Researcher: The target is a DUF2867 domain-containing protein from Paenibacillus.

Target sequence: MLLDRYLPNYQFYEKHQIEVYAEREEVFRAILNMKEADIFILRLLFRIRTIPAWLIGKSRMEENSGTFIKGMLKNGFVMLEEIVGQEFIVGAVGAFWKPVGNKPILVKSAEEFITLNDPSLAKAVMNFQLQLQPNGKLILLTETRIQTNSKTTWLKFYFYWLLIYPGSALIRHMLLRAIKAKAEKD

Starting binder: EFEPLKELFSKEILKGWAEFAKIFIDALKEYAEKGNPEEARVYRIWKRYYKKLLEVVEEVEEEEKQ

Computed backbone of the complex, before any changes:
């Protein structure tokens, strides 16, 4: 599992899944090509124009990223690995609990991501994975893992997590439903 | 109670969290309340955490005036 390769040790996580009634290739294509404009809540947030760009995966509130995944890559995430038709994983490093003054760490490669262990920062990964169940159902899964490298950083992230987790969970749920709907339409 | 928040974070960070949380709570309100029951439940939990954060921020602001 790619998550175990890139972030085997973690203190926080968020896991969501949904059943999808479409072919593997269509689901994987829908994940990679889901546009920010196709997600109702992201469209509403963009119209407000007061939301920090780092939160929604956009640099300086620009709406030209096209896809949700490309938006993440423009905002400090790096593609760590992709297994076509099966799974991909992105990663980032930073002090995510800081709304102002956070300087993103530009990670150039998967090796750099793996070896970077700054005690003042957290490391995050997020995947999308397709699993064929024994009963023939296709499950789309997404998991986010957060590693903190000191007790102080753990405690700061813990209180940050208490405040943002319900919203993150809601947004993840909306995202999976949007991918499902797109993939099932042909 | 959220007493550790004032010890761990500057008032600028806490005020930033409050502003950030308000933006999302307002933006998601109609969607969550008209969504399925699980989405509505998650939204209500989030509003409770936000209200507790506002209490801490108000305490910090009152202490500044004293």

Modeller: All structures and binding effects here are predictions, as none of these binders has been made or assayed.

Researcher: What does L28R do in the binder's first helix?

Modeller: It scores below the starting sequence. A hydrophobic side chain becomes long and charged, but neither version is placed reliably on the target, so contacts cannot explain the drop.

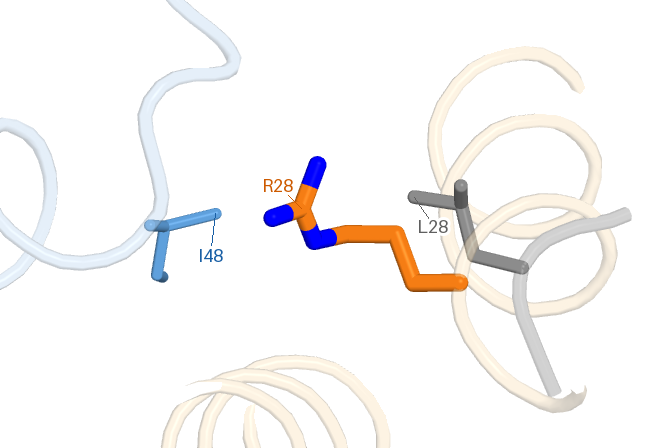
L28R near target Ile48, with the old binder overlaid on the new pose, the old side chain gray, the new one orange and the target blue. Here and below, any dashes link polar atoms that lie close in one sampled model; the discussion ignores those that don't recur across predictions.

Researcher: And F9V, in the loop before that helix?

Modeller: This change is computed to be unfavorable, so the start remains the parent sequence. Valine offers less nonpolar surface than phenylalanine, though with both poses uncertain, no particular contact can be blamed.

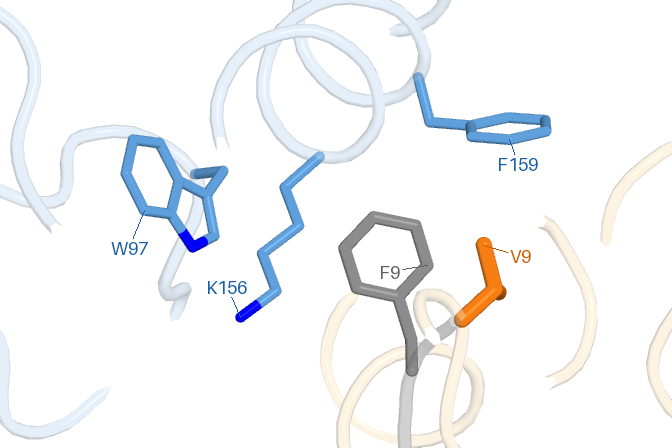
F9V with target Trp97, Lys156 and Phe159.

Researcher: How does F24M, in the first helix, fare?

Modeller: It scores far above the start and becomes the parent sequence. The previously uncertain pose is now well defined, with binder Met24 against target Leu45. Flexible methionine may fit this hydrophobic surface where a rigid ring cannot.

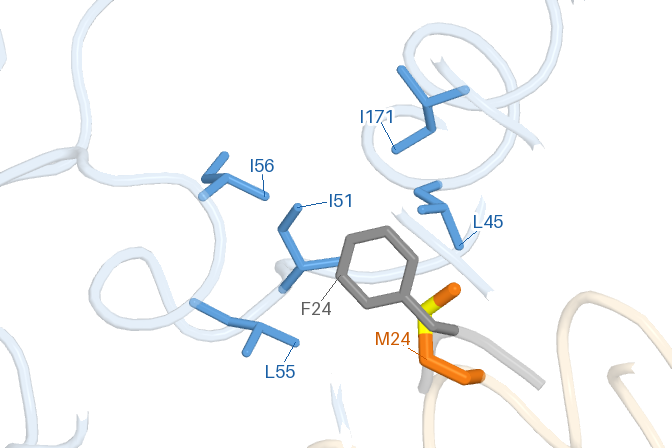
F24M with target Leu45, Ile51, Leu55, Ile56 and Ile171.

Researcher: With Met24 in place, what about L8I in the loop plus I23K in the first helix?

Modeller: The mutant scores far below the parent sequence and loses its defined pose. In the parent sequence, binder Leu8 rests on target Leu155 and Phe159, while Ile23 has no consistent partner. Isoleucine branches closer to the backbone and may fit the Leu8 site poorly, but the new lysine could also be responsible.

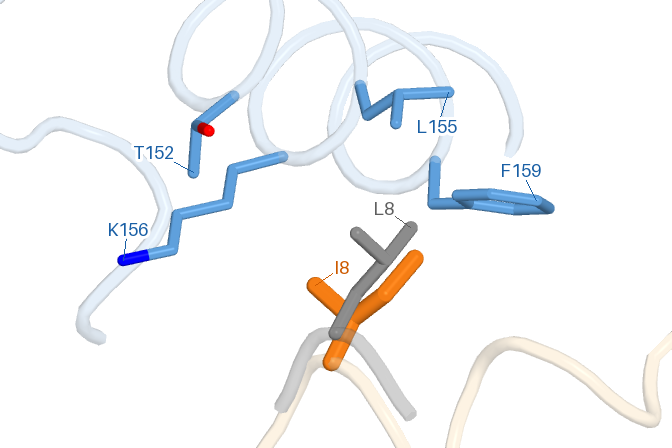
L8I with target Thr152, Leu155, Lys156 and Phe159.

Researcher: What happens with W17Y, in the first helix?

Modeller: It is computed to be strongly unfavorable. Binder Trp17 hydrogen-bonds to the backbone of target Trp97 and lies against target Trp97, Phe159, Tyr160 and Leu163. Tyrosine keeps the bond and picks up target Pro99, but loses Phe159 and Tyr160. That suggests the broad indole ring is needed to span this aromatic patch.

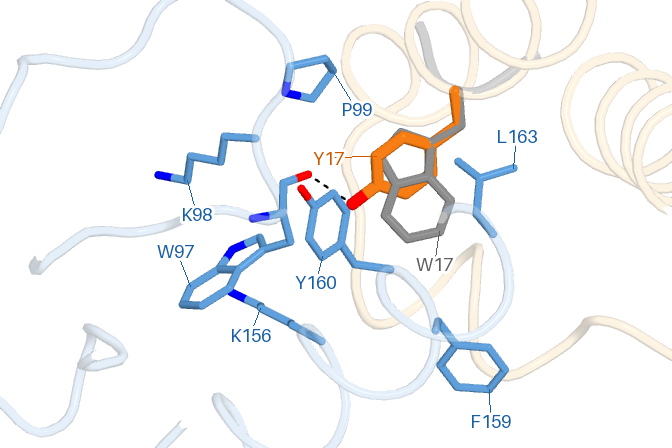
W17Y with target Trp97, Lys98, Pro99, Lys156, Phe159, Tyr160 and Leu163.

Researcher: And I13E in the first helix with Y49E in the second?

Modeller: Together they score far below the parent sequence. Binder Ile13 touches target Lys98, and binder Tyr49 covers target Leu162 and Leu163 while hydrogen-bonding to the Phe159 backbone. With the glutamates, no dependable pose remains. Burying a charge against leucines is plausibly costly, although the effects of the changes cannot be separated.

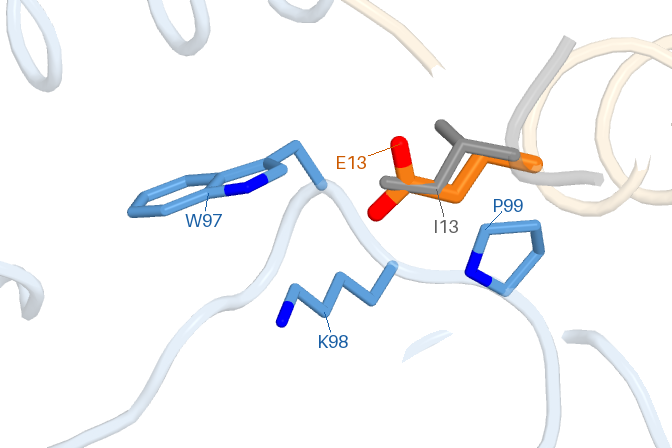
I13E with target Trp97, Lys98 and Pro99.

Researcher: What about L5M and F9Y, both in the binder's loop?

Modeller: This pair is computed to be very unfavorable. Binder Leu5 and Phe9 both meet target Phe159, and Phe9 also reaches target Trp97 and Lys156, whereas the mutant's placement is uncertain. The added hydroxyl may be hard to accommodate, or methionine may hold the loop less firmly.

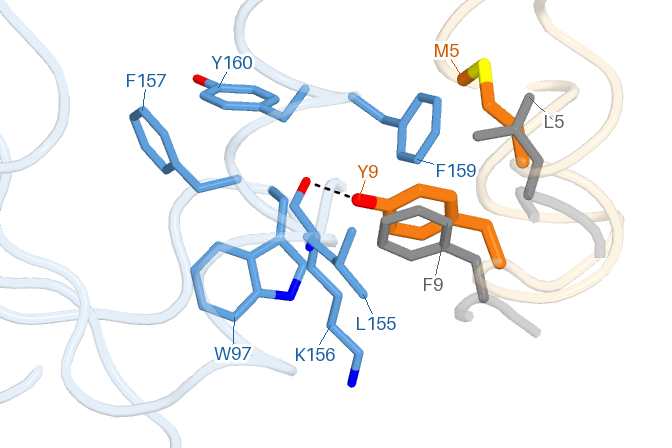
F9Y and L5M with target Trp97, Leu155, Lys156, Phe157, Phe159 and Tyr160.

Researcher: How does I23G do alongside A40K, in the second helix?

Modeller: The mutant scores far below the parent sequence. Neither position holds a lasting target contact before or after, so the contacts offer no explanation. An effect on the binder's own fold is possible.

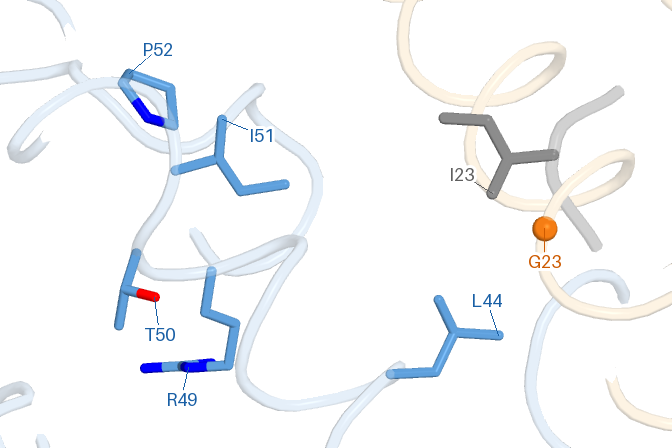
I23G with target Leu44, Arg49, Thr50, Ile51 and Pro52.

Researcher: What comes of G16E, in the first helix, with Y49F?

Modeller: The combination is computed to be unfavorable. Binder Glu16 reaches target Trp54 and Pro99, where glycine has no regular contact. Binder Phe49 stays on target Leu162 and Leu163 but lacks the hydroxyl that bonds to the Phe159 backbone. Either that loss or a charge beside nonpolar rings could account for the result.

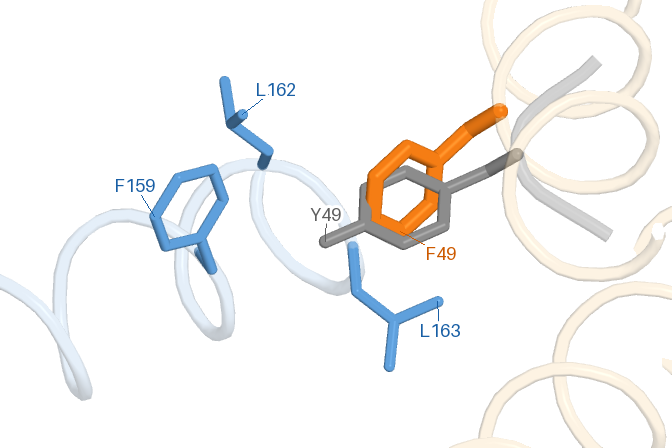
Y49F with target Phe159, Leu162 and Leu163.

Researcher: And G16L with I45F, in the second helix?

Modeller: This mutant scores about level with the parent sequence and is not kept. Binder Leu16 gains target Trp54 and Pro99, while Phe45 gives up isoleucine's contact with target Pro166. The pose also moves: binder Phe20, Met24 and Trp46 gain target Ile164, Pro166 and Leu162, respectively. Meanwhile, binder Trp17 loses its hydrogen bond, Met24 leaves target Leu45, and Val42 leaves target Pro166. The gains and losses may roughly cancel.

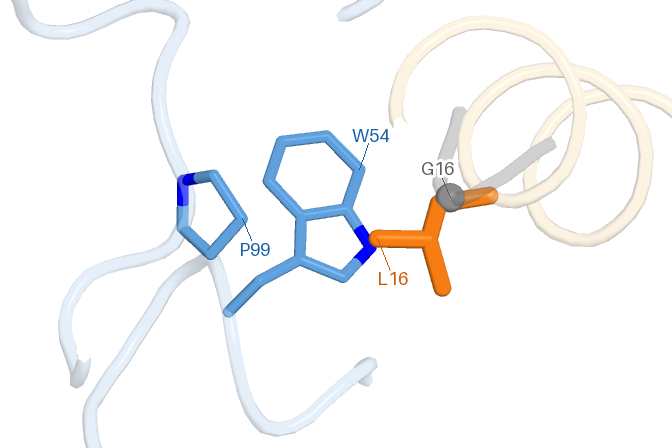
G16L with target Trp54 and Pro99.

Researcher: What does L8W do in the loop?

Modeller: It scores below the parent sequence. Leucine touches both target Leu155 and Phe159, whereas tryptophan keeps only Leu155. The larger ring probably has trouble settling between them.

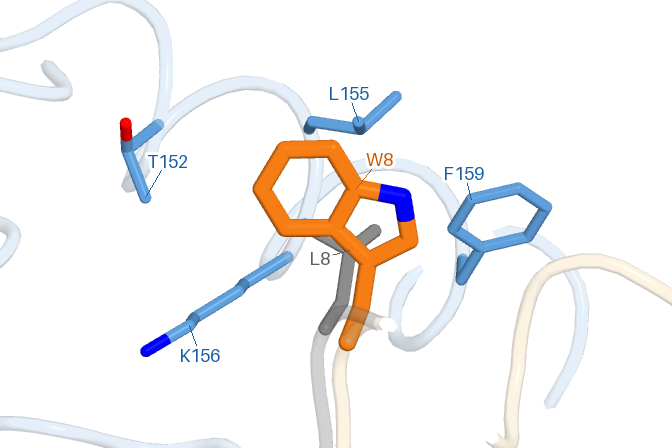
L8W with target Thr152, Leu155, Lys156 and Phe159.

Researcher: How about F20I, in the first helix, with I45K?

Modeller: These changes are computed to be unfavorable together. Binder position 20 loses target Leu163 and position 45 loses target Pro166, although binder Leu28 gains target Leu170. A shorter side chain at one site and a charged one at the other likely leave nonpolar surface uncovered, but their shares are unknown.

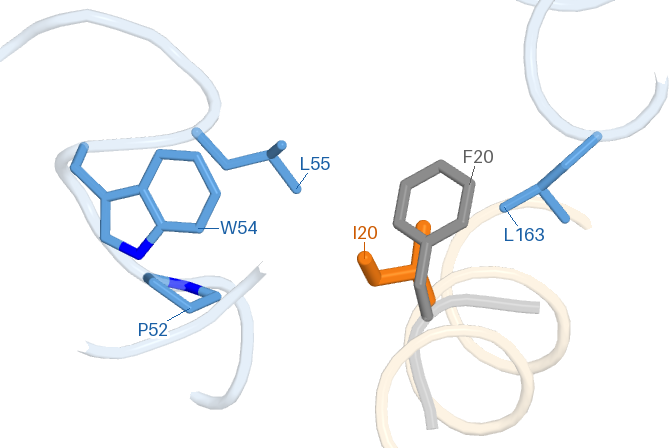
F20I with target Pro52, Trp54, Leu55 and Leu163.

Researcher: What about W46Y, in the second helix?

Modeller: It scores far above the parent sequence and is carried forward with F24M. Tryptophan hydrogen-bonds to the backbone of target Leu163 and touches Gly167. Tyrosine bonds to the target backbone at Leu163, Ile164 and Gly167, and nestles against Leu163, Pro166 and Gly167. Elsewhere, binder Phe20 gains target Ile164, and binder Leu28 gains target Leu170. The smaller ring seems to bring its hydroxyl to exposed backbone and let the helices sit closer to the target.

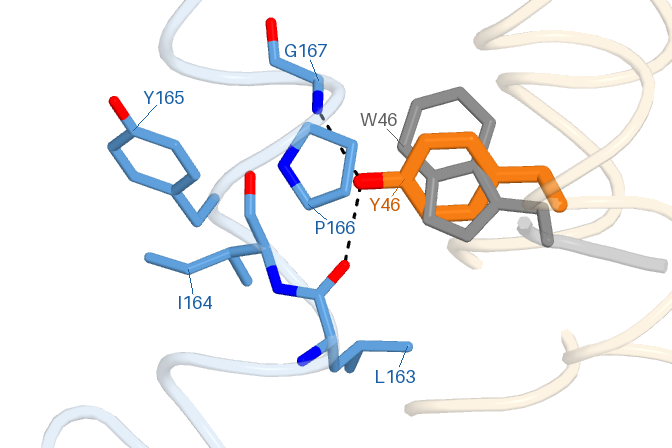
W46Y with target Leu163, Ile164, Tyr165, Pro166 and Gly167.

Researcher: On that background, what do L5P and I23G do?

Modeller: The pair is computed to be favorable, and both join the parent sequence. Binder Pro5 keeps leucine's contact with target Phe159, while position 23 goes from grazing target Leu45 to grazing Ile48. Binder Phe2 gains target Leu162 and Leu163, and binder Ile13 gains target Pro99, though binder Phe9 loses target Trp97. Proline may stiffen the loop in a useful shape, but neither change appears alone, so the credit cannot be assigned.

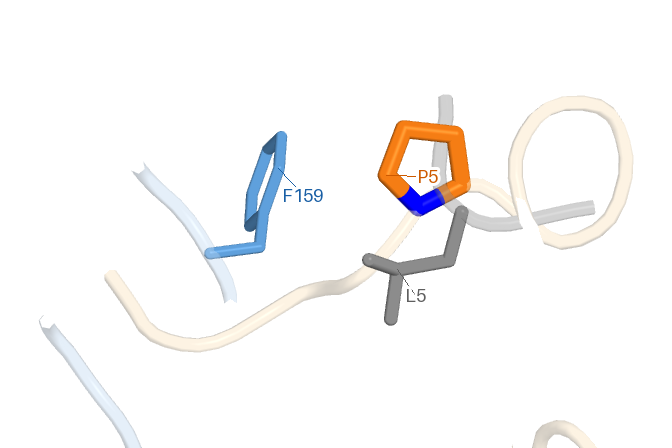
L5P with target Phe159.

Researcher: And L8A, in the loop?

Modeller: It scores about the same as the parent sequence, which stays as it is. Binder Leu8 now lies against target Leu155 and Lys156, and alanine only brushes them. That packing apparently adds little in this background.

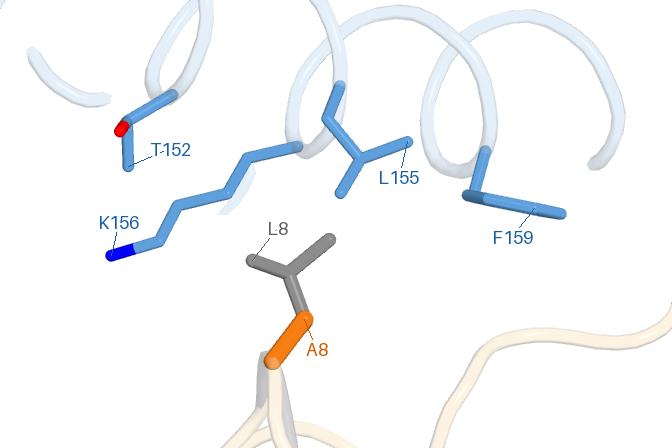
L8A with target Thr152, Leu155, Lys156 and Phe159.

Researcher: Which sequence ranks highest overall?

Modeller: The one carrying L5P, I23G, F24M and W46Y, which scores far above the start and has a confidently predicted interface: EFEPPKELFSKEILKGWAEFAKGMIDALKEYAEKGNPEEARVYRIYKRYYKKLLEVVEEVEEEEKQ

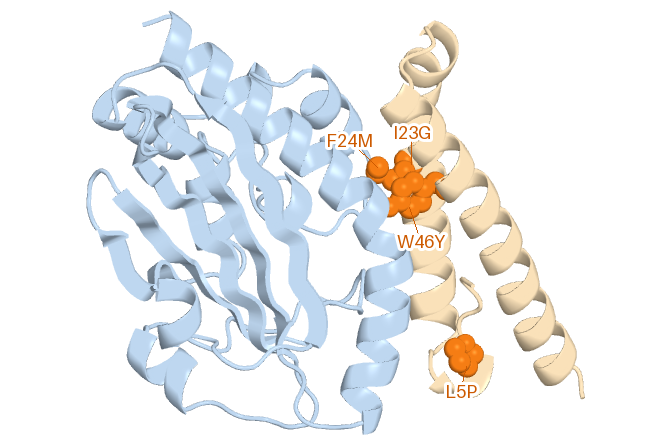
The whole final complex, with the target pale blue, the binder pale orange and side chains that differ from the start as orange spheres.

Researcher: What does this target want from a binder?

Modeller: The predictions favor nonpolar cover for the target's helical surface from Leu155 to Met174, with aromatic side chains that also hydrogen-bond to target backbone. The clearest preferences in the binder are tryptophan at 17, spanning target Phe159, Tyr160 and Leu163, and tyrosine at 46, by the backbone around target Gly167. The same two rings thus rank oppositely at these sites. Methionine is strongly preferred to phenylalanine at 24, although it is not among the final contacts.

Other binder positions have less direct support. Tyr49 covers target Leu162 and Leu163, now bonding to the Leu162 backbone, and Phe20 bridges target Ile51, Pro52 and Leu55 to Leu163 and Ile164. Binder Pro4, Pro5 and Phe9 surround target Phe159, while binder Leu28, Val42 and Ile45 cover the patch at target Pro166 and Leu170. Binder Glu19 adds a salt bridge to target Arg49.

The predictions disfavor smaller side chains such as valine at 9 or tyrosine at 17, and a bulky ring at 8. Every mutant that adds a charge also scores lower, though most carry another change, so the favored design keeps its packing positions uncharged.